# An antibody interface with a Cytophagales nucleotidyltransferase domain

A surface that mixes exposed hydrophobic side chains with charged groups poses a chemical problem: a binder must cover the former without stripping water from the latter and leaving them unpaired. The site on this nucleotidyltransferase domain-containing protein from Cytophagales presented such a mixture across helices, strands and loops.

Target sequence: MTSLQQITSEFKQSMLRLYGDQLAQVILYGSYARGDYNAESDVDLAVVLHIERVERWREVERIAPVVVDLSVKYNCLISPIVLEASRLNGSQNLFIRHVRQEGIAL

Starting antibody Fv: VH: QVQLQQPGAEVVKPGASVRLSCKASGYIFTSYRMNWVKQRPGQGLEWIGNIDPDDGDTNHNEKFKSKATLTADTSSSTAYMQLSSLTSDDSAVYYCARQNNFFYMLPYWGQGTTLTVSS VL: DVQMTQSPASLSVSVGETVTITCRASENSRYFNAWYQQKQGKSPQLLVYAAKVLYAGVPSRFSGSGSGTQYSLKINSLQSEDFGSYYCQHFYGDLSTFGSGTKLEIK

In silico complex, binder last:
Amino acid sequence: MTSLQQITSEFKQSMLRLYGDQLAQVILYGSYARGDYNAESDVDLAVVLHIERVERWREVERIAPVVVDLSVKYNCLISPIVLEASRLNGSQNLFIRHVRQEGIAL
Amino acid sequence: QVQLQQPGAEVVKPGASVRLSCKASGYIFTSYRMNWVKQRPGQGLEWIGNIDPDDGDTNHNEKFKSKATLTADTSSSTAYMQLSSLTSDDSAVYYCARQNNFFYMLPYWGQGTTLTVSS
Amino acid sequence: DVQMTQSPASLSVSVGETVTITCRASENSRYFNAWYQQKQGKSPQLLVYAAKVLYAGVPSRFSGSGSGTQYSLKINSLQSEDFGSYYCQHFYGDLSTFGSGTKLEIK
């Protein structure tokens, strides 16, 4: 199992524990999803929630201990974002479109 | 690789404006905020502000709110900072730096542009 | 704006010594803090973030600690390449502030 597979599996399991039924999906995107990463590349993750409005500071504070632990364990830069499931499906935002088109559901 | 390319130097006259550029490559430009940082000779780092290239949203250090205008051109993957009403106090090195989305720290920096305001 | 106090302003030490640099902020940055090294004539380089996480490629002689409004950077067994300037940075929302810096000089 590659370090990426270990990171994404452990991250997803932690999100399931934190959010339960509120978790819609976890998506890998960016250079690791495209396959053009290097050793200094971010592991870009989207945490998609069944919440009408995400308050970023609240969710970052909740997720941060997991990110810190995994970053120390795997010595890599892990960069999750949090977004509403409705925004993922409906938004024409260029970033969201990239997540929809390039992302790998985990 | 993430790279942020800045011109090495700019020389301008007092009272003029200048537009500094930061060309990004190696990542999706619209996915991360771009930050700007000032460093006068022999001085520390001063945070100027940041921009979300996706929607143009900006934040500024209050000190620089009227001095610096931040923009981004997604078609060229280039962030810009315009500095207005230049004085000798504006002579400094100006860095661009790409922000991390989760912890906001700055893992990637340009090499800086040395701005000289000279009469 | 968040105010940052970084100490000491300068420090003269020998290779092999251990140093600690401190940053105190007017507000709690929680996880939104970082330490940077800047060698003369070069761009800053990220060392530590989220109080204690070492950035990839940074030697293990660097470590970070702290919580609340006070954070520290420690350099064990200082090497000749570690001389230069060090800065802390905190974010509060989308706004940020750097500490005043610490110049680390060879004794």
């Amino acid at each position: 199992m590659t370090s990426l597979q270990q990171i994404t599996s452990e991250f997803k399991q932690s999100m399931l524990r934190l959010y339960g039924d509120q978790l819609a999906q976890v998506i890998l995107y960016g250079s690791y999803a495209r396959g053009d990463y290097n050793a200094e590349s971010d592991v870009d993750l989207a945490v998609v929630l069944h919440i009408e409005r995400v308050e970023r500071w609240r969710e970052v504070e909740r997720i941060a201990p997991v990110v810190v632990d995994l970053s120390v364990k795997y010595n890599c830069l892990i960069s999750p974002i949090v977004l509403e499931a409705s925004r993922l499906n409906g938004s024409q935002n260029l970033f969201i479109r990239h997540v929809r088109q390039e992302g790998i559901a985990l | 690789q993430v790279q942020l390319q800045q011109p090495g130097a700019e020389v301008v006259k007092p009272g003029a404006s200048v537009r500094l550029s930061c060309k990004a490559s190696g990542y999706i430009f619209t996915s991360y905020r771009m930050n700007w940082v000032k460093q006068r000779p022999g001085q520390g780092l001063e945070w100027i502000g940041n921009i979300d290239p996706d929607d143009g949203d900006t934040n500024h250090n209050e000190k620089f709110k009227s001095k610096a205008t931040l923009t981004a051109d997604t078609s060229s993957s280039t962030a810009y900072m315009q500095l207005s009403s230049l004085t000798s106090d504006d002579s400094a090195v100006y860095y661009c730096a790409r922000q991390n989305n989760f912890f906001y720290m700055l893992p990637y920096w340009g090499q800086g542009t040395t701005l000289t305001v000279s009469s | 704006d968040v105010q940052m106090t970084q100490s000491p302003a300068s420090l003269s030490v020998s290779v092999g010594e251990t140093v600690t640099i401190t940053c105190r902020a007017s507000e709690n940055s929680r996880y939104f803090n970082a330490w940077y090294q800047q060698k003369q004539g070069k761009s800053p380089q990220l060392l530590v973030y989220a109080a204690k996480v070492l950035y990839a490629g940074v030697p293990s002689r660097f470590s970070g600690s702290g919580s609340g409004t006070q954070y520290s950077l420690k350099i064990n067994s200082l090497q000749s390449e570690d001389f230069g300037s060090y800065y802390c940075q905190h974010f509060y929302g989308d706004l940020s502030t750097f500490g005043s810096g610490t110049k680390l000089e060879i004794k």

All structures and effects on binding described here were inferred by computation, and none was measured. Each trial applied script-chosen substitutions to the template, the best design up to that point. Numbering is sequential along each chain. Antibody residues are marked heavy-chain or light-chain, with the label carrying across plus signs, and unmarked residues belong to the target.

## The acidic patch and the helical face

Trial 1 combined heavy-chain Y32N + light-chain A50R + V53E. The tyrosine had hydrogen-bonded to D44, the alanine had grazed V68, and the valine had rested on V68 and V72. Predicted affinity was far lower. No reliable pose emerged, although placing charges beside two target valines was a plausible cost.

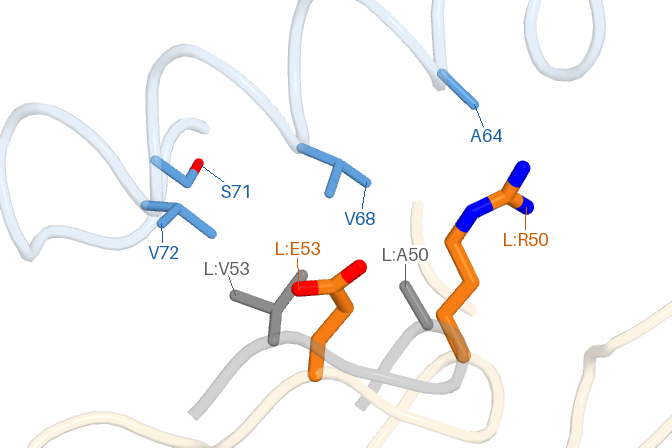
Light-chain V53E and A50R near V68 and V72, with old side chains gray, new ones orange and target residues blue. These views use one predicted model apiece and draw its polar contacts as dashes; some don't hold up in repeat predictions, and the text doesn't count them.

In trial 2, heavy-chain R98L + light-chain Y31F + V53A replaced a salt bridge partner of D42, a tyrosine covering A64, P65 and V68, and the same valine. The design scored far below the template. The antibody shifted, the phenylalanine met W57, and neither leucine nor alanine held a contact. Lost charge pairing and reduced hydrophobic cover may both have contributed.

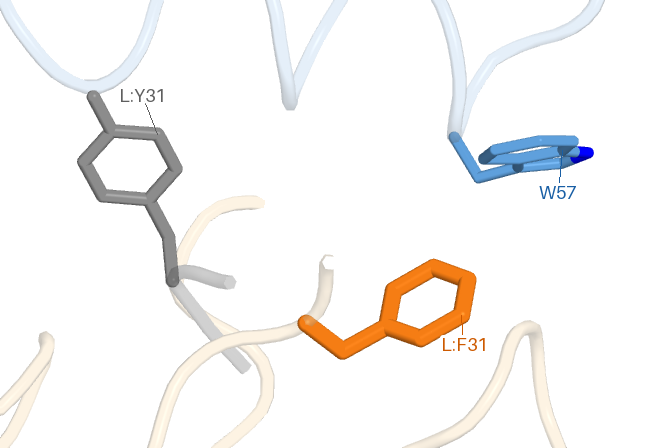
Light-chain Y31F near W57, with the old binder overlaid on the new pose.

Trial 3 introduced heavy-chain Y32F + light-chain F32I + L54R + G93P. The tyrosine had bonded to D44 and the phenylalanine had covered W57 and V60, while the leucine and glycine had only brushed N75 and W57, respectively. Predicted affinity decreased sharply. In an altered pose, the new phenylalanine, lacking a hydroxyl for D44, lay against I81, and the isoleucine made no lasting contact. Either loss could have unsettled the interface.

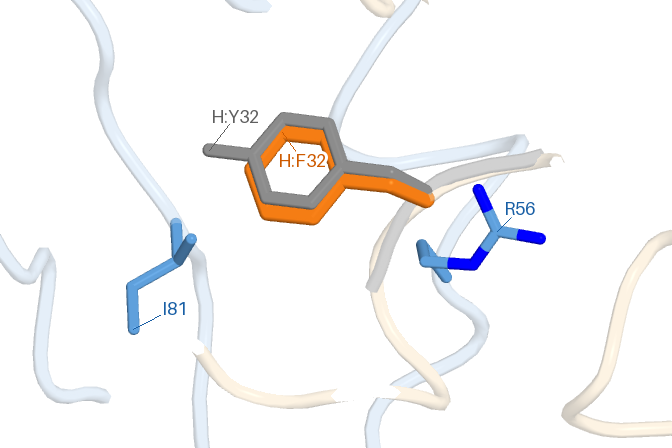
Heavy-chain Y32F near R56 and I81, with the old binder overlaid on the new pose.

Heavy-chain M105R + P107I + light-chain F32I + Y55K made up trial 4. Besides the ring on W57 and V60, it replaced a proline resting on L77 and a methionine and tyrosine that skimmed it. Predicted affinity was lower. The arginine now lay along L77, but light-chain I32 retained only V60, and hydrogen bonds to D44, S79 and E40 disappeared. A new bond to D42 apparently did not compensate.

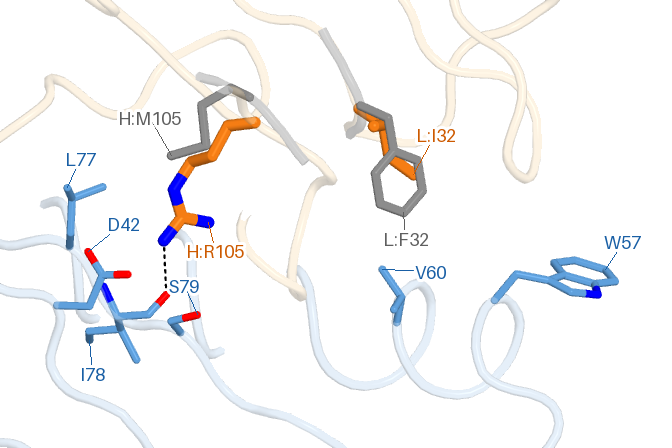
Light-chain F32I and heavy-chain M105R with W57, V60 and L77.

Trial 5 tested heavy-chain Y108L + light-chain Y49W + Y55F. The first tyrosine had hydrogen-bonded to D42 and the E40 backbone, the second had leaned on L77, and the third had grazed E40 and L77. Predicted affinity was essentially unchanged, and the template was kept. The leucine lost both bonds, while tryptophan spanned S71 and L77, so added packing may have offset the polar losses.

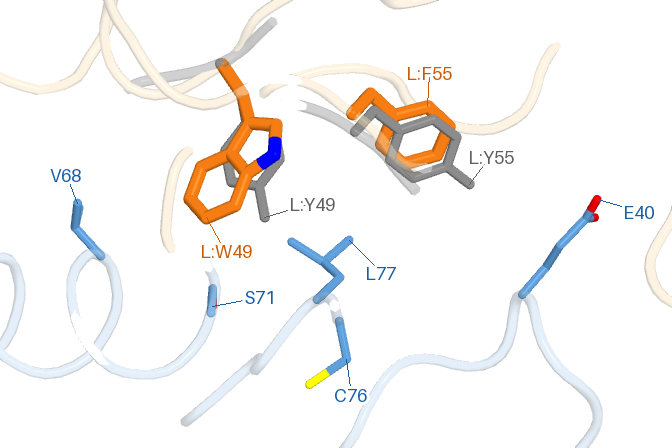
Light-chain Y49W and Y55F with E40, S71 and L77.

## The F95 patch and the surroundings of W57

Trial 6 made the single substitution heavy-chain D54S, at a CDR-H2 aspartate that had hydrogen-bonded to N93. Predicted affinity increased greatly, and this design became the template. Serine kept the bond and also settled against L94 and F95, while heavy-chain N101 gained a bond to Y29. A small, neutral hydroxyl probably approached this hydrophobic patch more easily than a strongly hydrated carboxylate.

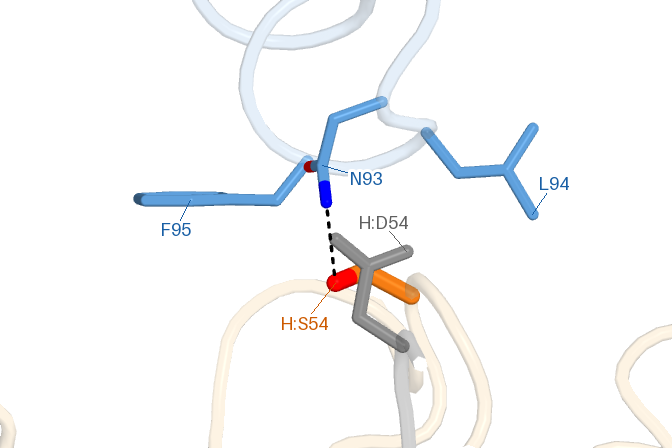
Heavy-chain D54S beside N93, L94 and F95.

In trial 7, heavy-chain T30Y + S54Y + light-chain Y49N replaced a threonine on L94, the new serine and a tyrosine on L77. The result scored far below the template. Heavy-chain Y30 covered L94 and F95, but heavy-chain Y54 engaged only N93, the asparagine scarcely reached L77, and the D42 salt bridge was lost. Crowding at one patch and thinner cover at another were possible causes.

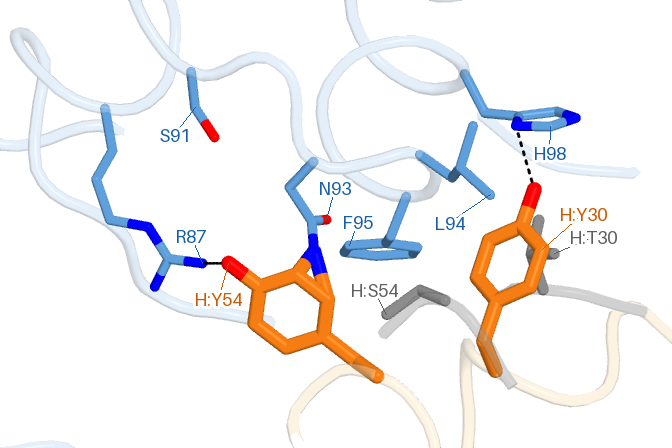
Heavy-chain S54Y and T30Y around N93, L94 and F95.

Trial 8 brought together heavy-chain R98T + F103I + light-chain Y49P + Y92I. The original residues had, respectively, paired with D42, covered V67 and V68, rested on L77 and brushed W57. Predicted affinity was much lower. Threonine and proline made no stable contacts, and heavy-chain I103 kept only V67, suggesting accumulated losses of charge pairing and packing.

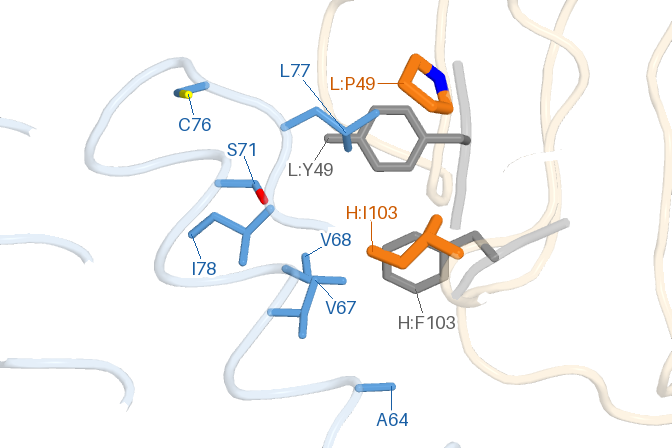
Heavy-chain F103I and light-chain Y49P with V67, V68 and L77.

Heavy-chain I28T, in trial 9, altered a CDR-H1 isoleucine lying against R34 and H98. It scored level with the template and was not retained. Threonine still touched H98 and hydrogen-bonded to R34, apparently an even exchange of packing for polar contact.

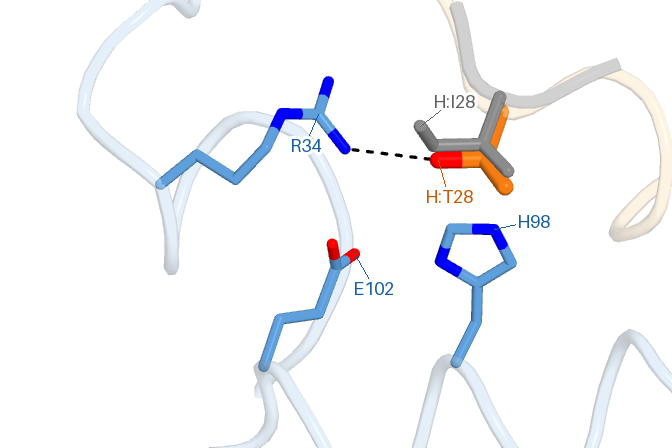
Heavy-chain I28T near R34 and H98.

Trial 10 examined light-chain F32V alone, at the CDR-L1 ring spanning W57 and V60. Predicted affinity decreased. Valine reached only W57. As with isoleucine earlier, a smaller branched side chain seemed unable to bridge both target residues.

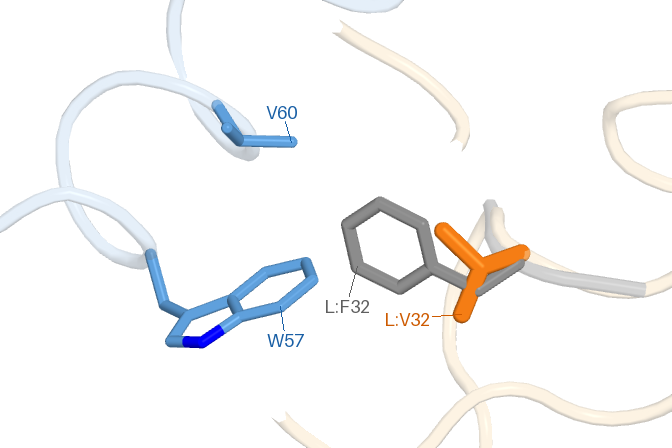
Light-chain F32V beside W57 and V60.

In trial 11, light-chain F91Y changed a CDR-L3 residue with no persistent target contact. Predicted affinity stayed about the same, leaving the template in place. The tyrosine merely grazed W57, probably too lightly to matter.

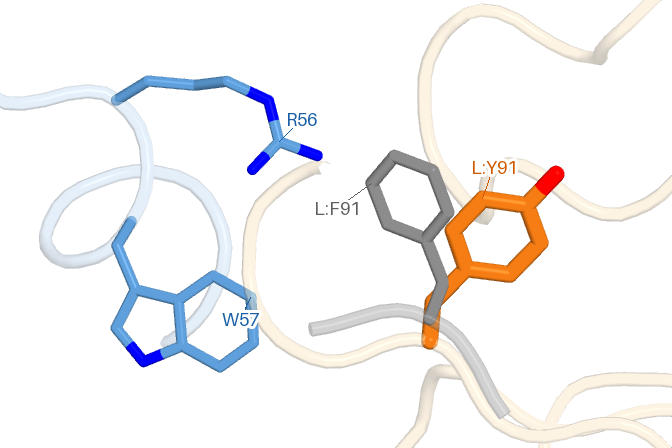
Light-chain F91Y near R56 and W57.

Trial 12 applied heavy-chain I28T + T30I + S31F to CDR-H1, where isoleucine had touched R34 and H98, threonine L94, and serine F95. Predicted affinity was higher, and all three substitutions entered the template. The new threonine bonded to R34, the isoleucine covered L94 and H98, and the phenylalanine nestled among Y29, G30, F95, H98, V99 and E102. Since heavy-chain I28T alone had been neutral, the gain probably involved hydrophobic burial by the other two, whose effects were not separated.

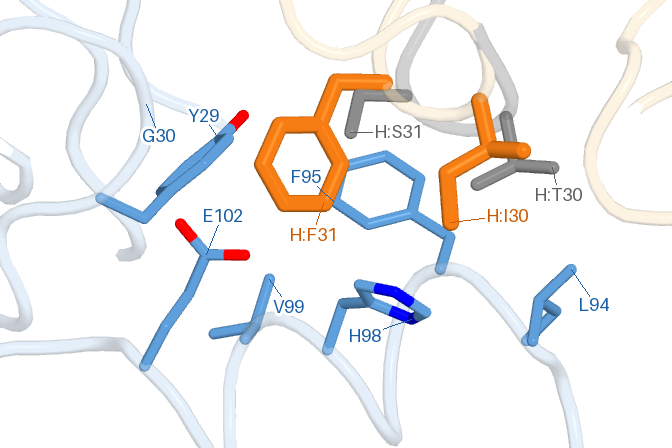
Heavy-chain S31F and T30I among Y29, L94, F95 and H98.

## CDR-H3 and its neighbouring loops

Trial 13 comprised heavy-chain I30Y + D55E + F103H. The isoleucine had covered L94 and H98, the aspartate had skimmed N93, and the phenylalanine had rested on V67. Predicted affinity decreased steeply. Glutamate formed a salt bridge with R87, histidine bonded to the I78 backbone, and tyrosine lay on L94 and F95, but heavy-chain F31 and S54 lost some packing. The new polar bonds seemingly could not repay the disturbed fit.

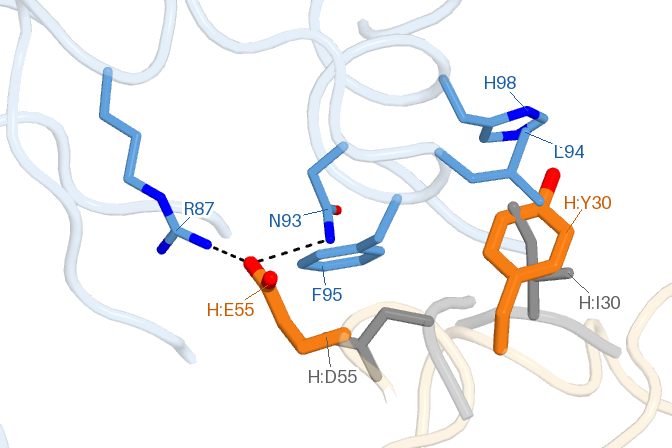
Heavy-chain I30Y and D55E with R87, N93, L94 and F95.

In trial 14, heavy-chain N100S + N101W + Y104E replaced an asparagine bonded to D42 and S79, another lying on I81, and a tyrosine bonded to R56. The variant scored below the template. Tryptophan reached I81 and F95, but serine held neither of its predecessor's bonds. Glutamate paired with R56 as light-chain D94 lost that salt bridge, so the added charge may only have displaced an existing partner.

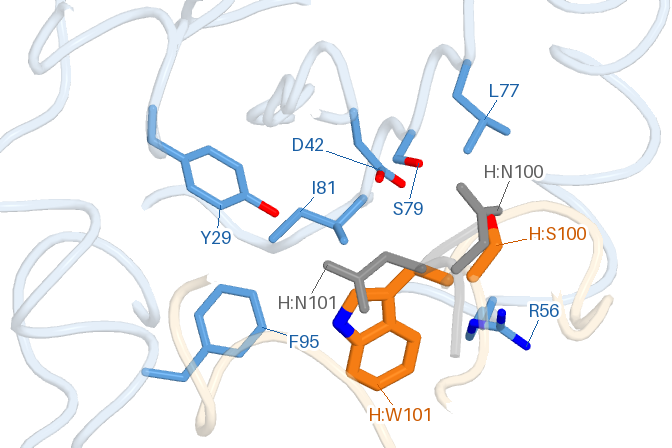
Heavy-chain N101W and N100S with D42, S79, I81 and F95.

Trial 15 joined heavy-chain R33Y + N100H + light-chain Y55F + F91Y. The asparagine had bonded to D42 and S79 and the tyrosine had touched L77, while the other two lacked stable contacts. This design scored above the template and replaced it. Histidine lay against L77 and S79, bonding to S79 and the I78 backbone. Light-chain F55 kept L77, light-chain Y91 met W57, and heavy-chain Y33 remained unengaged. A ring that both packs and hydrogen-bonds plausibly suited this strand, although its contribution was not isolated.

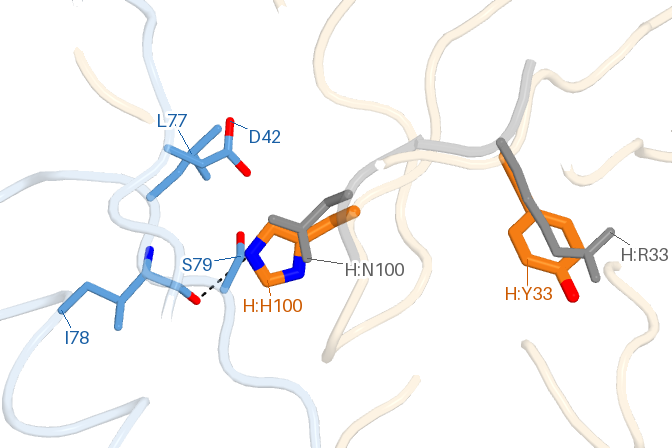
Heavy-chain N100H and R33Y with L77, I78 and S79.

Heavy-chain Y32I + F103L + light-chain D94Y followed in trial 16. The tyrosine had engaged D42 and D44, the phenylalanine V67 and V68, and the aspartate R56. Predicted affinity was far lower. Isoleucine lost contact, and the other replacements only skimmed the surface. The combined removal of a hydrogen bond, aromatic packing and a salt bridge was the likely reason.

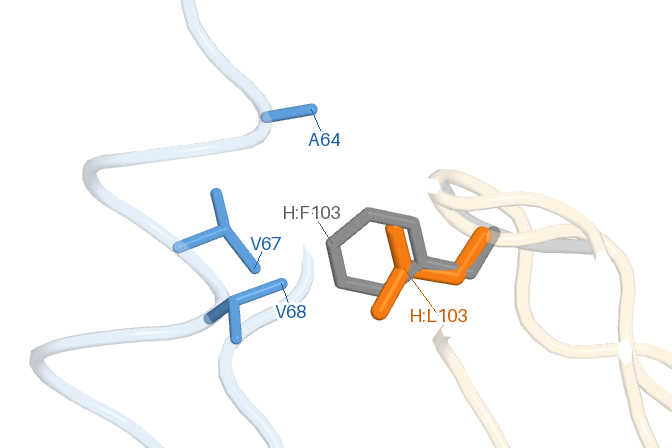
Heavy-chain F103L beside A64, V67 and V68.

## The CDR-L2 and CDR-H2 flanks

Trial 17 tested light-chain V53W, at the valine resting on V68 and V72. A large decrease in predicted affinity followed. Tryptophan touched the same pair, but light-chain Y31 lost V68 and light-chain Y49 lost L77, suggesting that its bulk displaced neighbouring contacts.

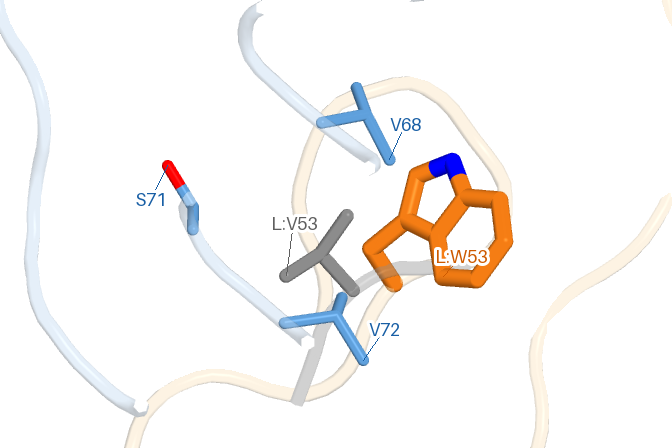
Light-chain V53W with V68, S71 and V72.

Trial 18 combined heavy-chain S54E + light-chain Y49F + L54F + Y91W, at residues that had touched F95, L77, N75 (faintly) and W57, respectively. It scored below the template. Glutamate bonded to N93 and the L94 backbone, and aromatic contacts with L77 and W57 persisted. However, the pose moved and heavy-chain bonds to R34, N38 and E40 were lost, perhaps outweighing the gains.

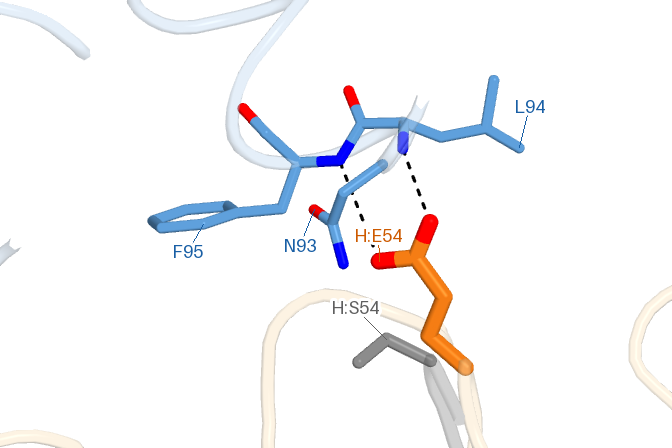
Heavy-chain S54E near N93, L94 and F95, with the old binder overlaid on the new pose.

## The interface as a whole

The best design came from trial 15, and its predicted affinity was far higher than that of the starting antibody. It carried heavy-chain I28T + T30I + S31F + R33Y + D54S + N100H + light-chain Y55F + F91Y, and its interface was modelled with confidence.

Final sequence: VH: QVQLQQPGAEVVKPGASVRLSCKASGYTFIFYYMNWVKQRPGQGLEWIGNIDPSDGDTNHNEKFKSKATLTADTSSSTAYMQLSSLTSDDSAVYYCARQHNFFYMLPYWGQGTTLTVSS VL: DVQMTQSPASLSVSVGETVTITCRASENSRYFNAWYQQKQGKSPQLLVYAAKVLFAGVPSRFSGSGSGTQYSLKINSLQSEDFGSYYCQHYYGDLSTFGSGTKLEIK

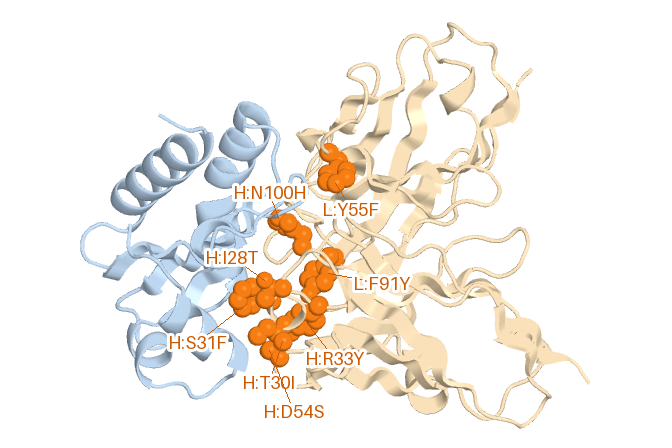
The final complex, with the target pale blue, the antibody pale orange and side chains that differ from the start as orange spheres.

The predictions favored close hydrophobic cover bordered by polar partners. Around L94, F95 and H98, the clearest preference was for small, neutral heavy-chain S54, with hydrophobic heavy-chain I30 and F31 supported jointly. Along the helix from W57 to V72, they favored aromatic light-chain F32 and compact light-chain V53. Heavy-chain F102 and F103 and light-chain Y31 also covered this face, though the first was never varied.

Combined substitutions gave less direct support to heavy-chain H100 along the target strand, an aromatic residue at light-chain position 49 over L77, and the pairing of heavy-chain Y32 with D44, heavy-chain R98 with D42, and light-chain D94 with R56. The predictions disfavored charge or bulk at heavy-chain position 54 and light-chain position 53, smaller aliphatic residues in place of the helix-facing rings, and new polar bonds gained at the expense of established packing.